# Tuning an antibody Fv against a plant MATH domain

The target was the MATH domain of the Arabidopsis thaliana MATH domain and coiled-coil domain-containing protein At2g42470.

Target sequence: QTSFTFEIDNFLEKGDAISPIFISGGCEWFIRVWQIEDHLAVTLSVPNLESLRYGWERRTKYSFIVLNQSGRELERTFEVEGLFCTELLEWCHPKVMPTNKLQEVCLENNKLIIEVQV

Starting Fv, numbered sequentially along each chain: VH: QVQLVQSGAEVKKPGASVKVSCKGSGYTSTNDVIHWVRQAPGQRLEWIGEILLNNVVKYYNQKFKGRVTLTVDISASTAYMELSSLRSEDTAVYYCARVPPFFSPKDYSVVWGQGTLVTVSS VL: DVVMTQSPLSLPVTPGEPASISCRSSQSLLYGFGFSLLNWYLQKPGQSPQLLIYGVSYRASGVPDRFSGSGSGTDFTLKISRVEAEDVGVYYCMQLTRFPRTFGQGTKVEIK

Folding the sequences together gives this model.
């Protein structure tokens, strides 16, 4: 429905980043950008569990997009539907982009830009 | 080698509260997570909760819902776990652990505090 | 809650021999496609736990290569190719894929 854009400085050095909490579809979320083996991975997580009712569920369609510094799309995941609940507070896409492309992506301003569409 | 430094042992009566501190370093601009874990005598390790240092998101084991509060003072590089309405079953060694983000690097480790014995007795 | 079941619970060993510890989860620990957040810890007598293996098979910094982890889904194994005297203590698996995070019962490894 809506999107959130997370800009990460110095990702090549950091290797992992956690976004601020953002709102999409009336719900709070955050993402973690990290690496698994030879791919960039992104996890979509639900924060602030104490403010949610017992037995809550979110059925959510989401996708991730890697942008260059000029806003050009470099990689896009397929849209995935996930069920989020107390036992499953986060879902990971482990293969968003090959890590061998990270050098190219970060060259101009040492930035990694991730858009999440929730 | 370098451990998180936890506050000292506590003896409490049922119904009281305890607040355990866990002092480390470099909490500003980090994606590390502070986990809290306890171990009652002769029992397995039990996860209490975790707090993400970057955005202060907190997750609690529902077993402790309403009794545990996790906080952090970023400028003091100190995390806290407060457990209220203590029962004799809460007698345990309480640990904090600093867990870096998963990242496929060559130098991954988890730093644990030395543990804090909390004894709940009448 | 995900129940983690370790086997055996007690493992007497002779130095120089291999050892193997099993950890089974009551639910799949897949975290995305083909990845599980499962760690192994060793708690030596009188000490805090220490990380041996993270993410099923990655050795933590400073951990000797005689330790290896494997597994997928619900079945996980820690192997010690040649046990040394310093390896005694209680070994725990811990899953971090589901909430709450949960540990196995522990496997006490001791020299016979």

All structures and binding effects described here were computed rather than measured.

## 1. Heavy P101Y/light F99L

Heavy Pro101, in CDR-H3, rested against target Asp16. Light Phe99, in CDR-L3, touched target Leu89 and shared a backbone hydrogen bond with Glu87. The prediction flagged an affinity gain, and this variant became the best design so far.

Light Leu99 kept those contacts, while heavy Tyr101 reached target Ile18 and Arg32. A ring covering their nonpolar portions may explain the gain, though neither mutation was tested alone.

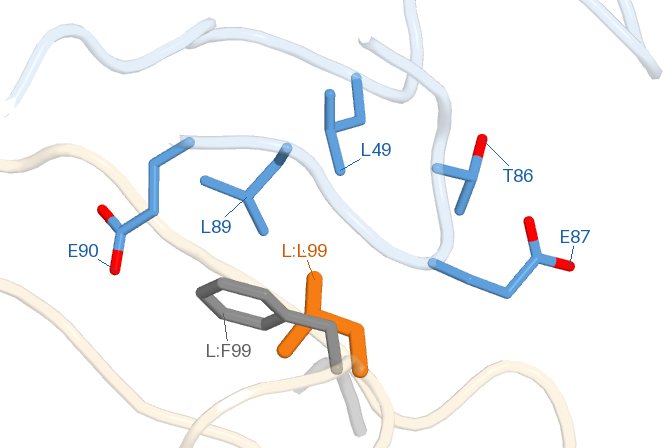
Light F99L beside target Glu87 and Leu89, with the old side chain gray, the new one orange and target residues blue. In every panel, a dashed line is a polar contact in that particular model; a bond that most other predictions lack is treated as absent in the text.

## 2. Light R98Y/L99F

In CDR-L3, light Arg98 lay against target Leu88, and light Leu99 against target Leu89. The mutations were expected to leave binding about as it was, and were not kept.

Light Tyr98 still met target Leu88, and light Phe99 retained the backbone bond to target Glu87. Such a bond needs no particular side chain, which may explain the tolerance.

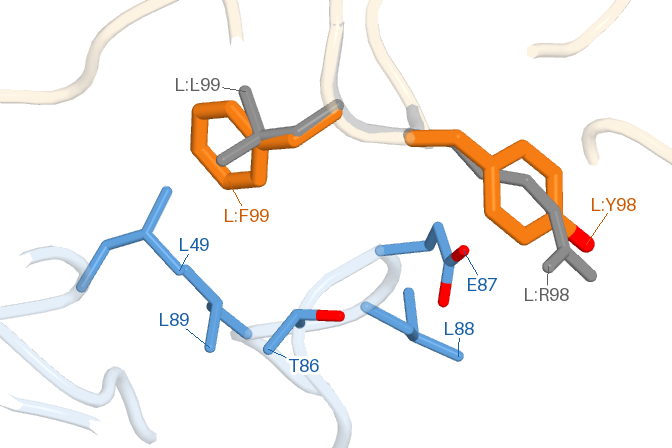
Light R98Y/L99F near target Glu87, Leu88 and Leu89.

## 3. Heavy N54I/V57M

In CDR-H2, heavy Asn54 touched target Ile18, and heavy Val57 sat against target Ile21, Phe30 and Pro47. The computed reading was a large loss of affinity, so the pair was dropped.

Heavy Ile54 only grazed target Ile18, heavy Met57 lost target Ile21, and heavy Leu52 parted from target Phe30. This hydrophobic patch seemed to need a matching shape as well as nonpolar chemistry.

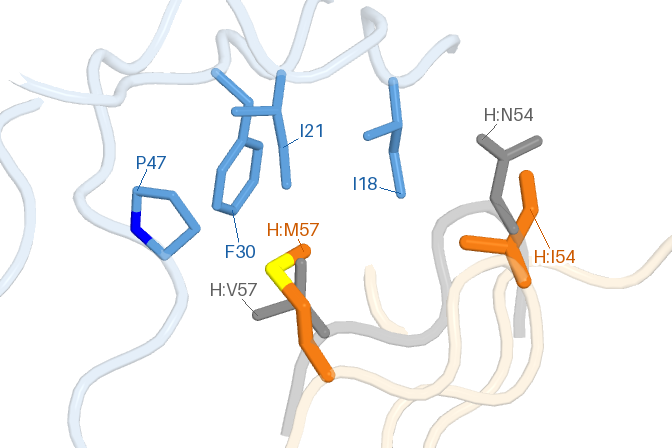
Heavy N54I/V57M with target Ile18, Ile21, Phe30 and Pro47.

## 4. Heavy N55Y/light Y31H

Heavy Asn55, in CDR-H2, brushed target Ile18, Ser19 and Phe30. Light Tyr31, in CDR-L1, hydrogen-bonded to target Glu90 and touched Cys92. With these mutations, predicted binding appeared greatly diminished, and neither was retained.

The complex could not be modelled reliably. Histidine may be too short to replace the tyrosine's hydrogen bond, but added bulk at heavy 55 could also have mattered.

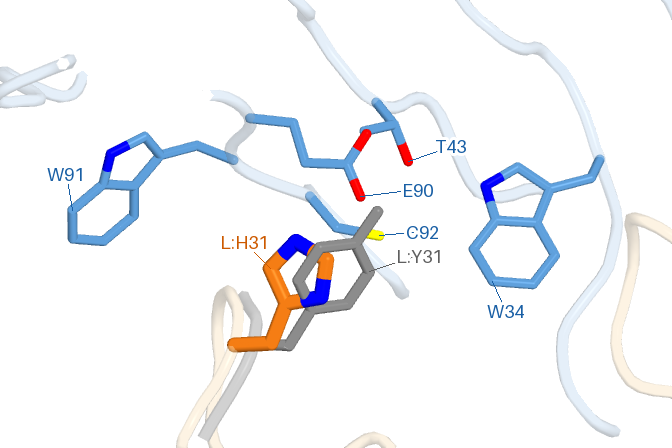
Light Y31H near target Trp34, Glu90 and Cys92.

## 5. Heavy V99S/light L99F

Heavy Val99, in CDR-H3, had no consistent target contact, whereas light Leu99 met target Glu87 and Leu89. Predicted affinity was classed as severely compromised, and the variant was discarded.

No dependable binding arrangement emerged. Since light Phe99 was tolerated in variant 2, suspicion fell on the serine: heavy Val99 may support its loop from within.

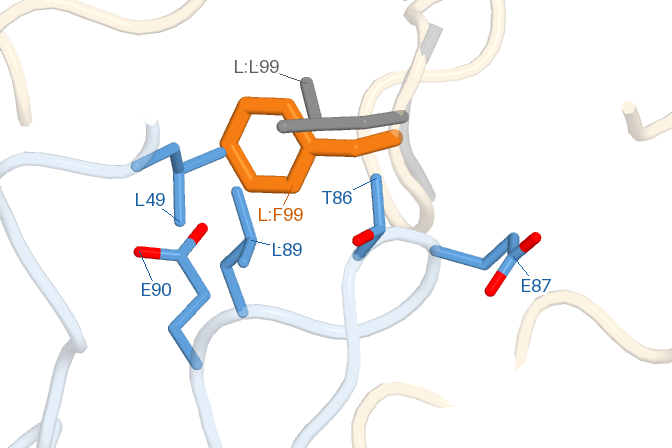
Light L99F beside target Glu87, Leu89 and Glu90.

## 6. Heavy Y59M/light L99H

Heavy Tyr59, in CDR-H2, hydrogen-bonded to the backbone of target Val46 and touched Leu49 and Leu89. Light Leu99 also touched target Leu89. With both swapped, the Fv ended up a far weaker predicted binder and was set aside.

Its placement on the target was uncertain. Methionine lacks the bonding hydroxyl, and histidine brings polarity beside a leucine, so either could have been costly.

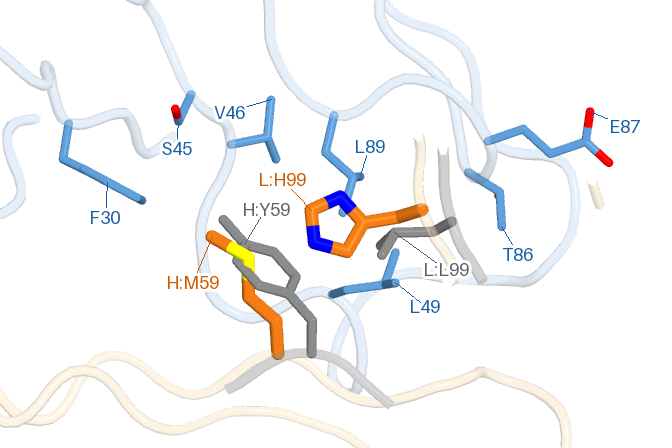
Heavy Y59M/light L99H with target Val46, Leu49, Glu87 and Leu89.

## 7. Light Y31S/L99F

Light Tyr31 engaged target Glu90 and Cys92, while light Leu99 engaged target Glu87 and Leu89. The prediction flagged a large affinity loss, leaving the best design so far unchanged.

No trustworthy model of the contacts resulted. Given the earlier tolerance of light Phe99, the likelier cause was the serine, which offers a hydroxyl without tyrosine's reach or ring.

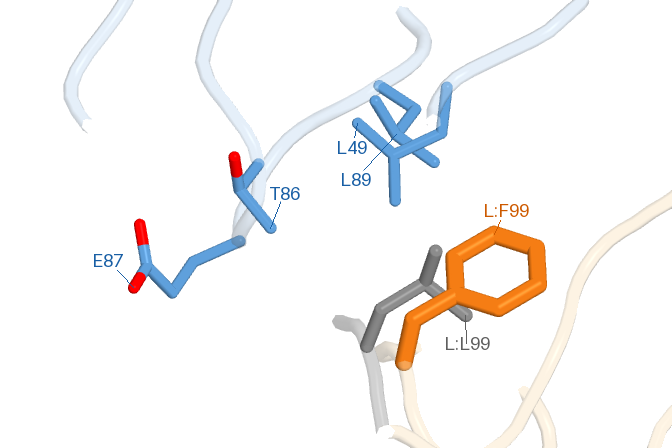
Light L99F near target Leu49, Glu87 and Leu89.

## 8. Light Y31E/G32D

Light Tyr31 bonded to target Glu90, and neighboring light Gly32 skimmed target Cys92 and Pro94. These mutations were expected to weaken binding greatly and were rejected.

Light Glu31 made no lasting contact, and light Asp32 only brushed target Trp91 and Cys92. Heavy Tyr101 now bonded to target Glu90, suggesting that the Fv had shifted, perhaps because that glutamate repelled the new acidic side chains.

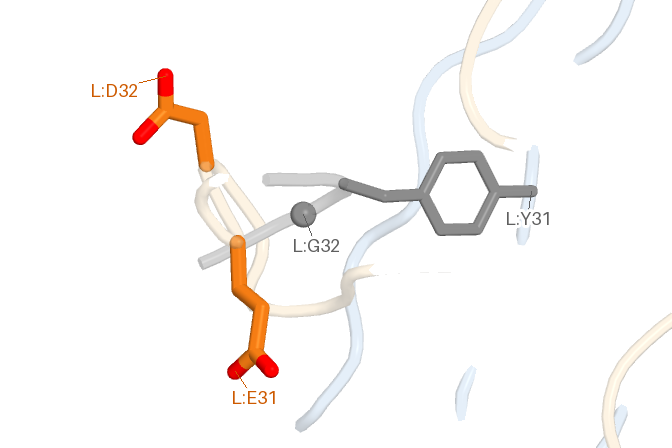
Light Y31E/G32D, with the old binder overlaid on the new pose and no target residue close enough to draw.

## 9. Heavy N55H/Y101E

Heavy Asn55 lay loosely by target Ile18, Ser19 and Phe30, while heavy Tyr101 covered target Ile18 and Arg32. The modelled result read as a loss of affinity, and the pair was not kept.

Heavy Glu101 formed a salt bridge with target Arg32, and heavy His55 bonded to the backbone of target Ser19. However, heavy Val57 lost target Phe30 and Pro47. The new polar interactions may not have repaid that lost packing.

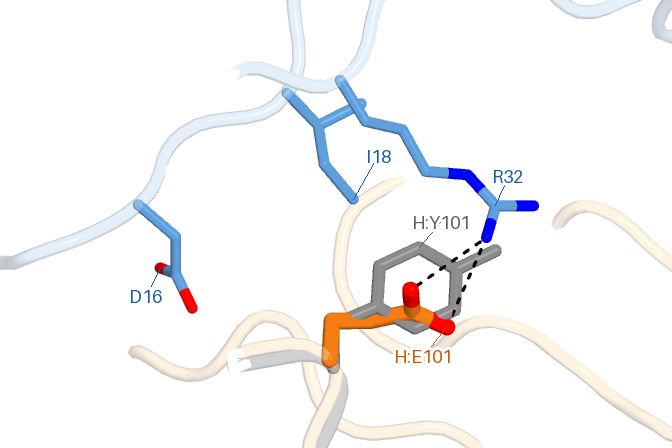
Heavy Y101E with target Asp16, Ile18 and Arg32.

## 10. Heavy K58H/Y101Q

Heavy Lys58, in CDR-H2, just reached target Glu50, and heavy Tyr101 lay against target Ile18 and Arg32. With these mutations, computed binding appeared essentially unaffected, and neither was adopted.

Heavy His58 hydrogen-bonded to target Glu50, while heavy Gln101 only skimmed target Asp16, Arg32 and Trp34. The added bond may have offset the looser packing.

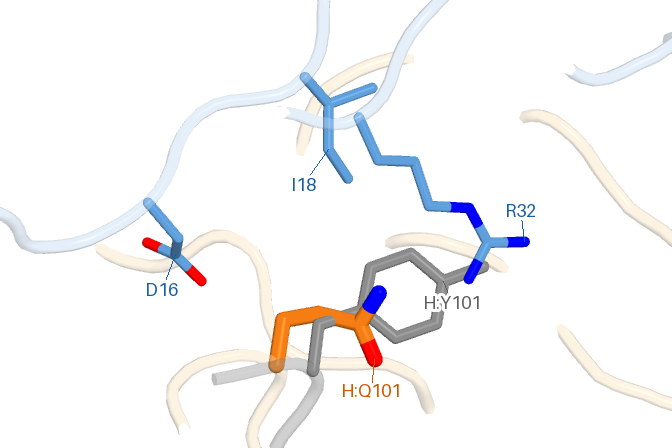
Heavy Y101Q beside target Asp16, Ile18 and Arg32.

## 11. Heavy V57M/F103Q

Heavy Val57 contacted target Ile21, Phe30 and Pro47, and heavy Phe103, in CDR-H3, met target Trp34. Predicted affinity fell into the compromised class, so the variant was dropped.

Heavy Met57 kept its partners, and heavy Gln103 spanned target Trp34 to Ile36. Yet heavy Tyr59 lost its bond to target Val46, and heavy Leu52 lost target Phe30, as in variant 3. The longer methionine may have displaced its CDR-H2 neighbors.

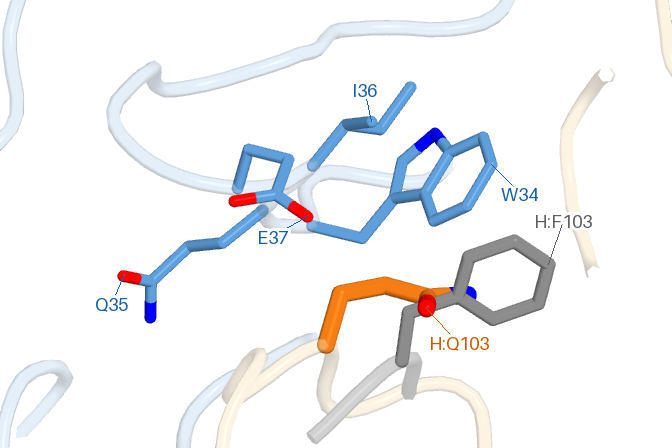
Heavy F103Q near target Trp34, Gln35 and Ile36.

## 12. Heavy F102T/light Y31T

Heavy Phe102, in CDR-H3, touched target Asp16, and light Tyr31 held target Glu90 and Cys92. With threonines swapped in, the Fv ended up a weaker predicted binder and was not carried forward.

Heavy Thr102 made only glancing contacts, and light Thr31 met target Trp91 without bonding to Glu90. Every replacement of light Tyr31 had now accompanied a setback, pointing to that residue, although a second mutation was always present.

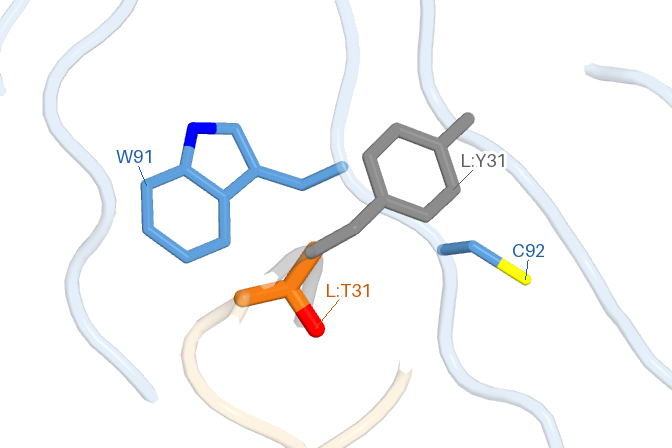
Light Y31T near target Trp91 and Cys92, with the old binder overlaid on the new pose.

## 13. Heavy N55L/Y101F

Heavy Asn55 grazed target Ile18, Ser19 and Phe30, and heavy Tyr101 rested on target Ile18 and Arg32. The prediction flagged an affinity gain, making this the best design so far.

Heavy Leu55 settled against target Ile18 and Phe30. Heavy Phe101 kept the tyrosine's partners, added target Phe30 and made a backbone hydrogen bond to Arg32. Both mutations removed polar groups near a hydrophobic patch, plausibly letting it be buried more cheaply.

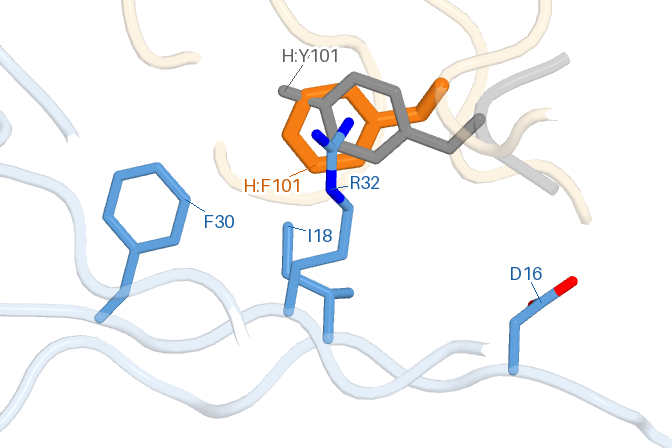
Heavy Y101F with target Ile18, Phe30 and Arg32.

## 14. Heavy N54M/light S36T

Heavy Asn54 now only brushed target Ile18, and light Ser36, in CDR-L1, had no regular target contact. The computed reading was probably a loss of affinity, and the pair was left out.

Neither new side chain gained a partner, while light Tyr31 lost a backbone hydrogen bond with target Cys92. A small disturbance of CDR-L1 by the branched threonine was one possible cause.

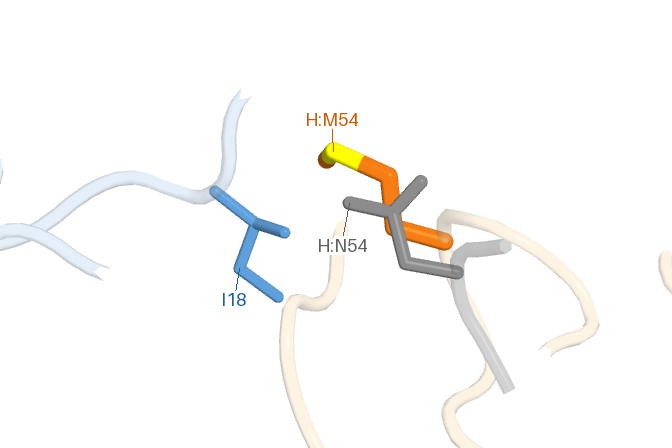
Heavy N54M beside target Ile18.

## 15. Heavy L55N/light F35Y

Heavy Leu55 touched target Ile18 and Phe30, and light Phe35, in CDR-L1, touched target Trp34 and Ile36. With these mutations, modelled binding appeared about the same, so the best design so far stood.

Heavy Asn55 kept only target Ile18, and light Tyr35 met target Ile36 and Pro94. Heavy Asn31 gained a bond to the backbone of target Asp16, perhaps compensating for the leucine's lost contact.

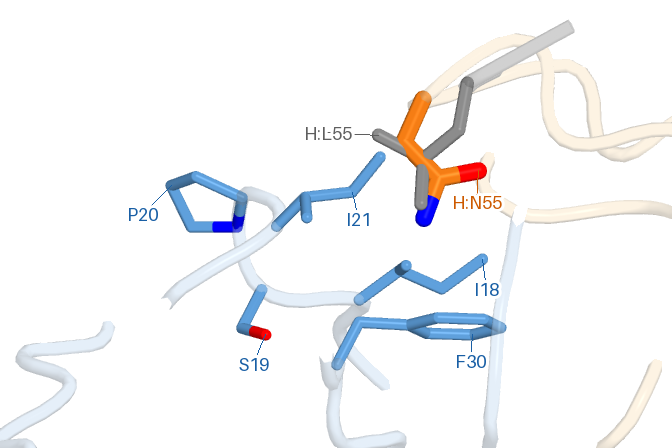
Heavy L55N near target Ile18, Ser19 and Phe30.

## 16. Heavy Y59F/light L37H

Heavy Tyr59 bonded to the backbone of target Val46 and lay against Leu49 and Leu89. Light Leu37, in CDR-L1, just reached target Glu90. Predicted affinity was classed as badly compromised, and the variant was discarded.

Heavy Phe59 retained only target Leu89, and light His37 had no stable contact. Together with variant 6, this suggested that the tyrosine hydroxyl anchors CDR-H2, though the histidine may have contributed.

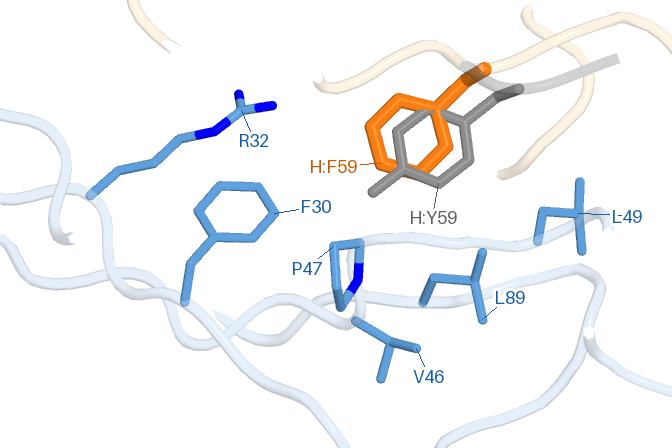
Heavy Y59F with target Val46, Leu49 and Leu89.

## 17. Heavy F101E/light R98S

Heavy Phe101 contacted target Ile18, Phe30 and Arg32, and light Arg98 lay along target Leu88. After the swaps, the Fv was predicted to bind much like the best design so far, which stayed in place.

Heavy Glu101 kept target Ile18 and formed a salt bridge with Arg32, while light Ser98 touched target Glu87. Charge pairing apparently could substitute for the ring, hinting that the loss in variant 9 involved heavy His55.

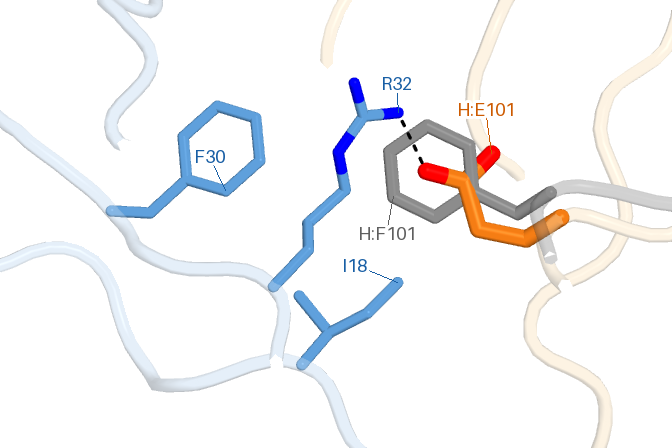
Heavy F101E beside target Ile18, Phe30 and Arg32.

## 18. Heavy F102A/light F35Y

Heavy Phe102 touched target Asp16 and Trp34, and light Phe35 touched target Trp34 and Ile36. The pair was expected to improve binding slightly and was kept.

Heavy Ala102 stayed against target Asp16 and made a backbone hydrogen bond to it, while light Tyr35 kept target Ile36. Because light F35Y had accompanied no gain in variant 15, the alanine may have helped by letting the backbone approach, but its effect was not isolated.

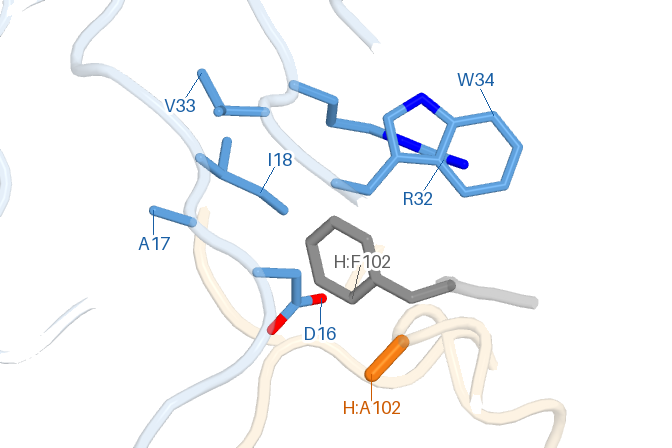
Heavy F102A near target Asp16, Arg32 and Trp34.

## What this target wants from a binder

Variant 18 was the best overall, carrying heavy N55L/P101F/F102A and light F35Y/F99L. Its predicted binding was far better than the starting design's, with moderate confidence in the modelled interface.

Final sequence: VH: QVQLVQSGAEVKKPGASVKVSCKGSGYTSTNDVIHWVRQAPGQRLEWIGEILLNLVVKYYNQKFKGRVTLTVDISASTAYMELSSLRSEDTAVYYCARVPFAFSPKDYSVVWGQGTLVTVSS VL: DVVMTQSPLSLPVTPGEPASISCRSSQSLLYGFGYSLLNWYLQKPGQSPQLLIYGVSYRASGVPDRFSGSGSGTDFTLKISRVEAEDVGVYYCMQLTRLPRTFGQGTKVEIK

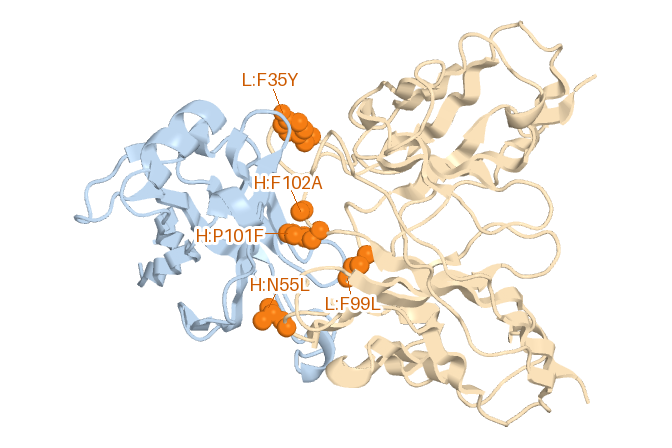
The whole final complex, with the target pale blue, the binder pale orange and side chains that differ from the start as orange spheres.

The predictions most consistently favored tyrosine at light 31 and heavy 59, although paired mutations make each assignment an inference. Both combined ring packing with hydrogen bonding: light Tyr31 bonded to target Thr43 and Glu90 in the final model, and heavy Tyr59 to the backbone of target Val46.

Around target Ile18, Ile21, Phe30 and Pro47, they favored well-fitted aliphatic side chains, namely heavy Leu52, Leu55 and Val57, though asparagine was tolerated at heavy 55. Beside target Arg32, an aromatic residue at heavy 101 featured in both clear gains, while glutamate or glutamine could break even in some pairings. Heavy 102 could be small and bond through its backbone. Light 35 accepted phenylalanine or tyrosine, light 99 leucine or phenylalanine, and light 98 was permissive.

The predictions argued against replacing either anchoring tyrosine, placing acids at light 31 and 32, or putting serine at heavy 99. They also disfavored methionine at heavy 57 and isoleucine or methionine at heavy 54. New contacts did not ensure better predicted binding, especially when established ones were lost nearby.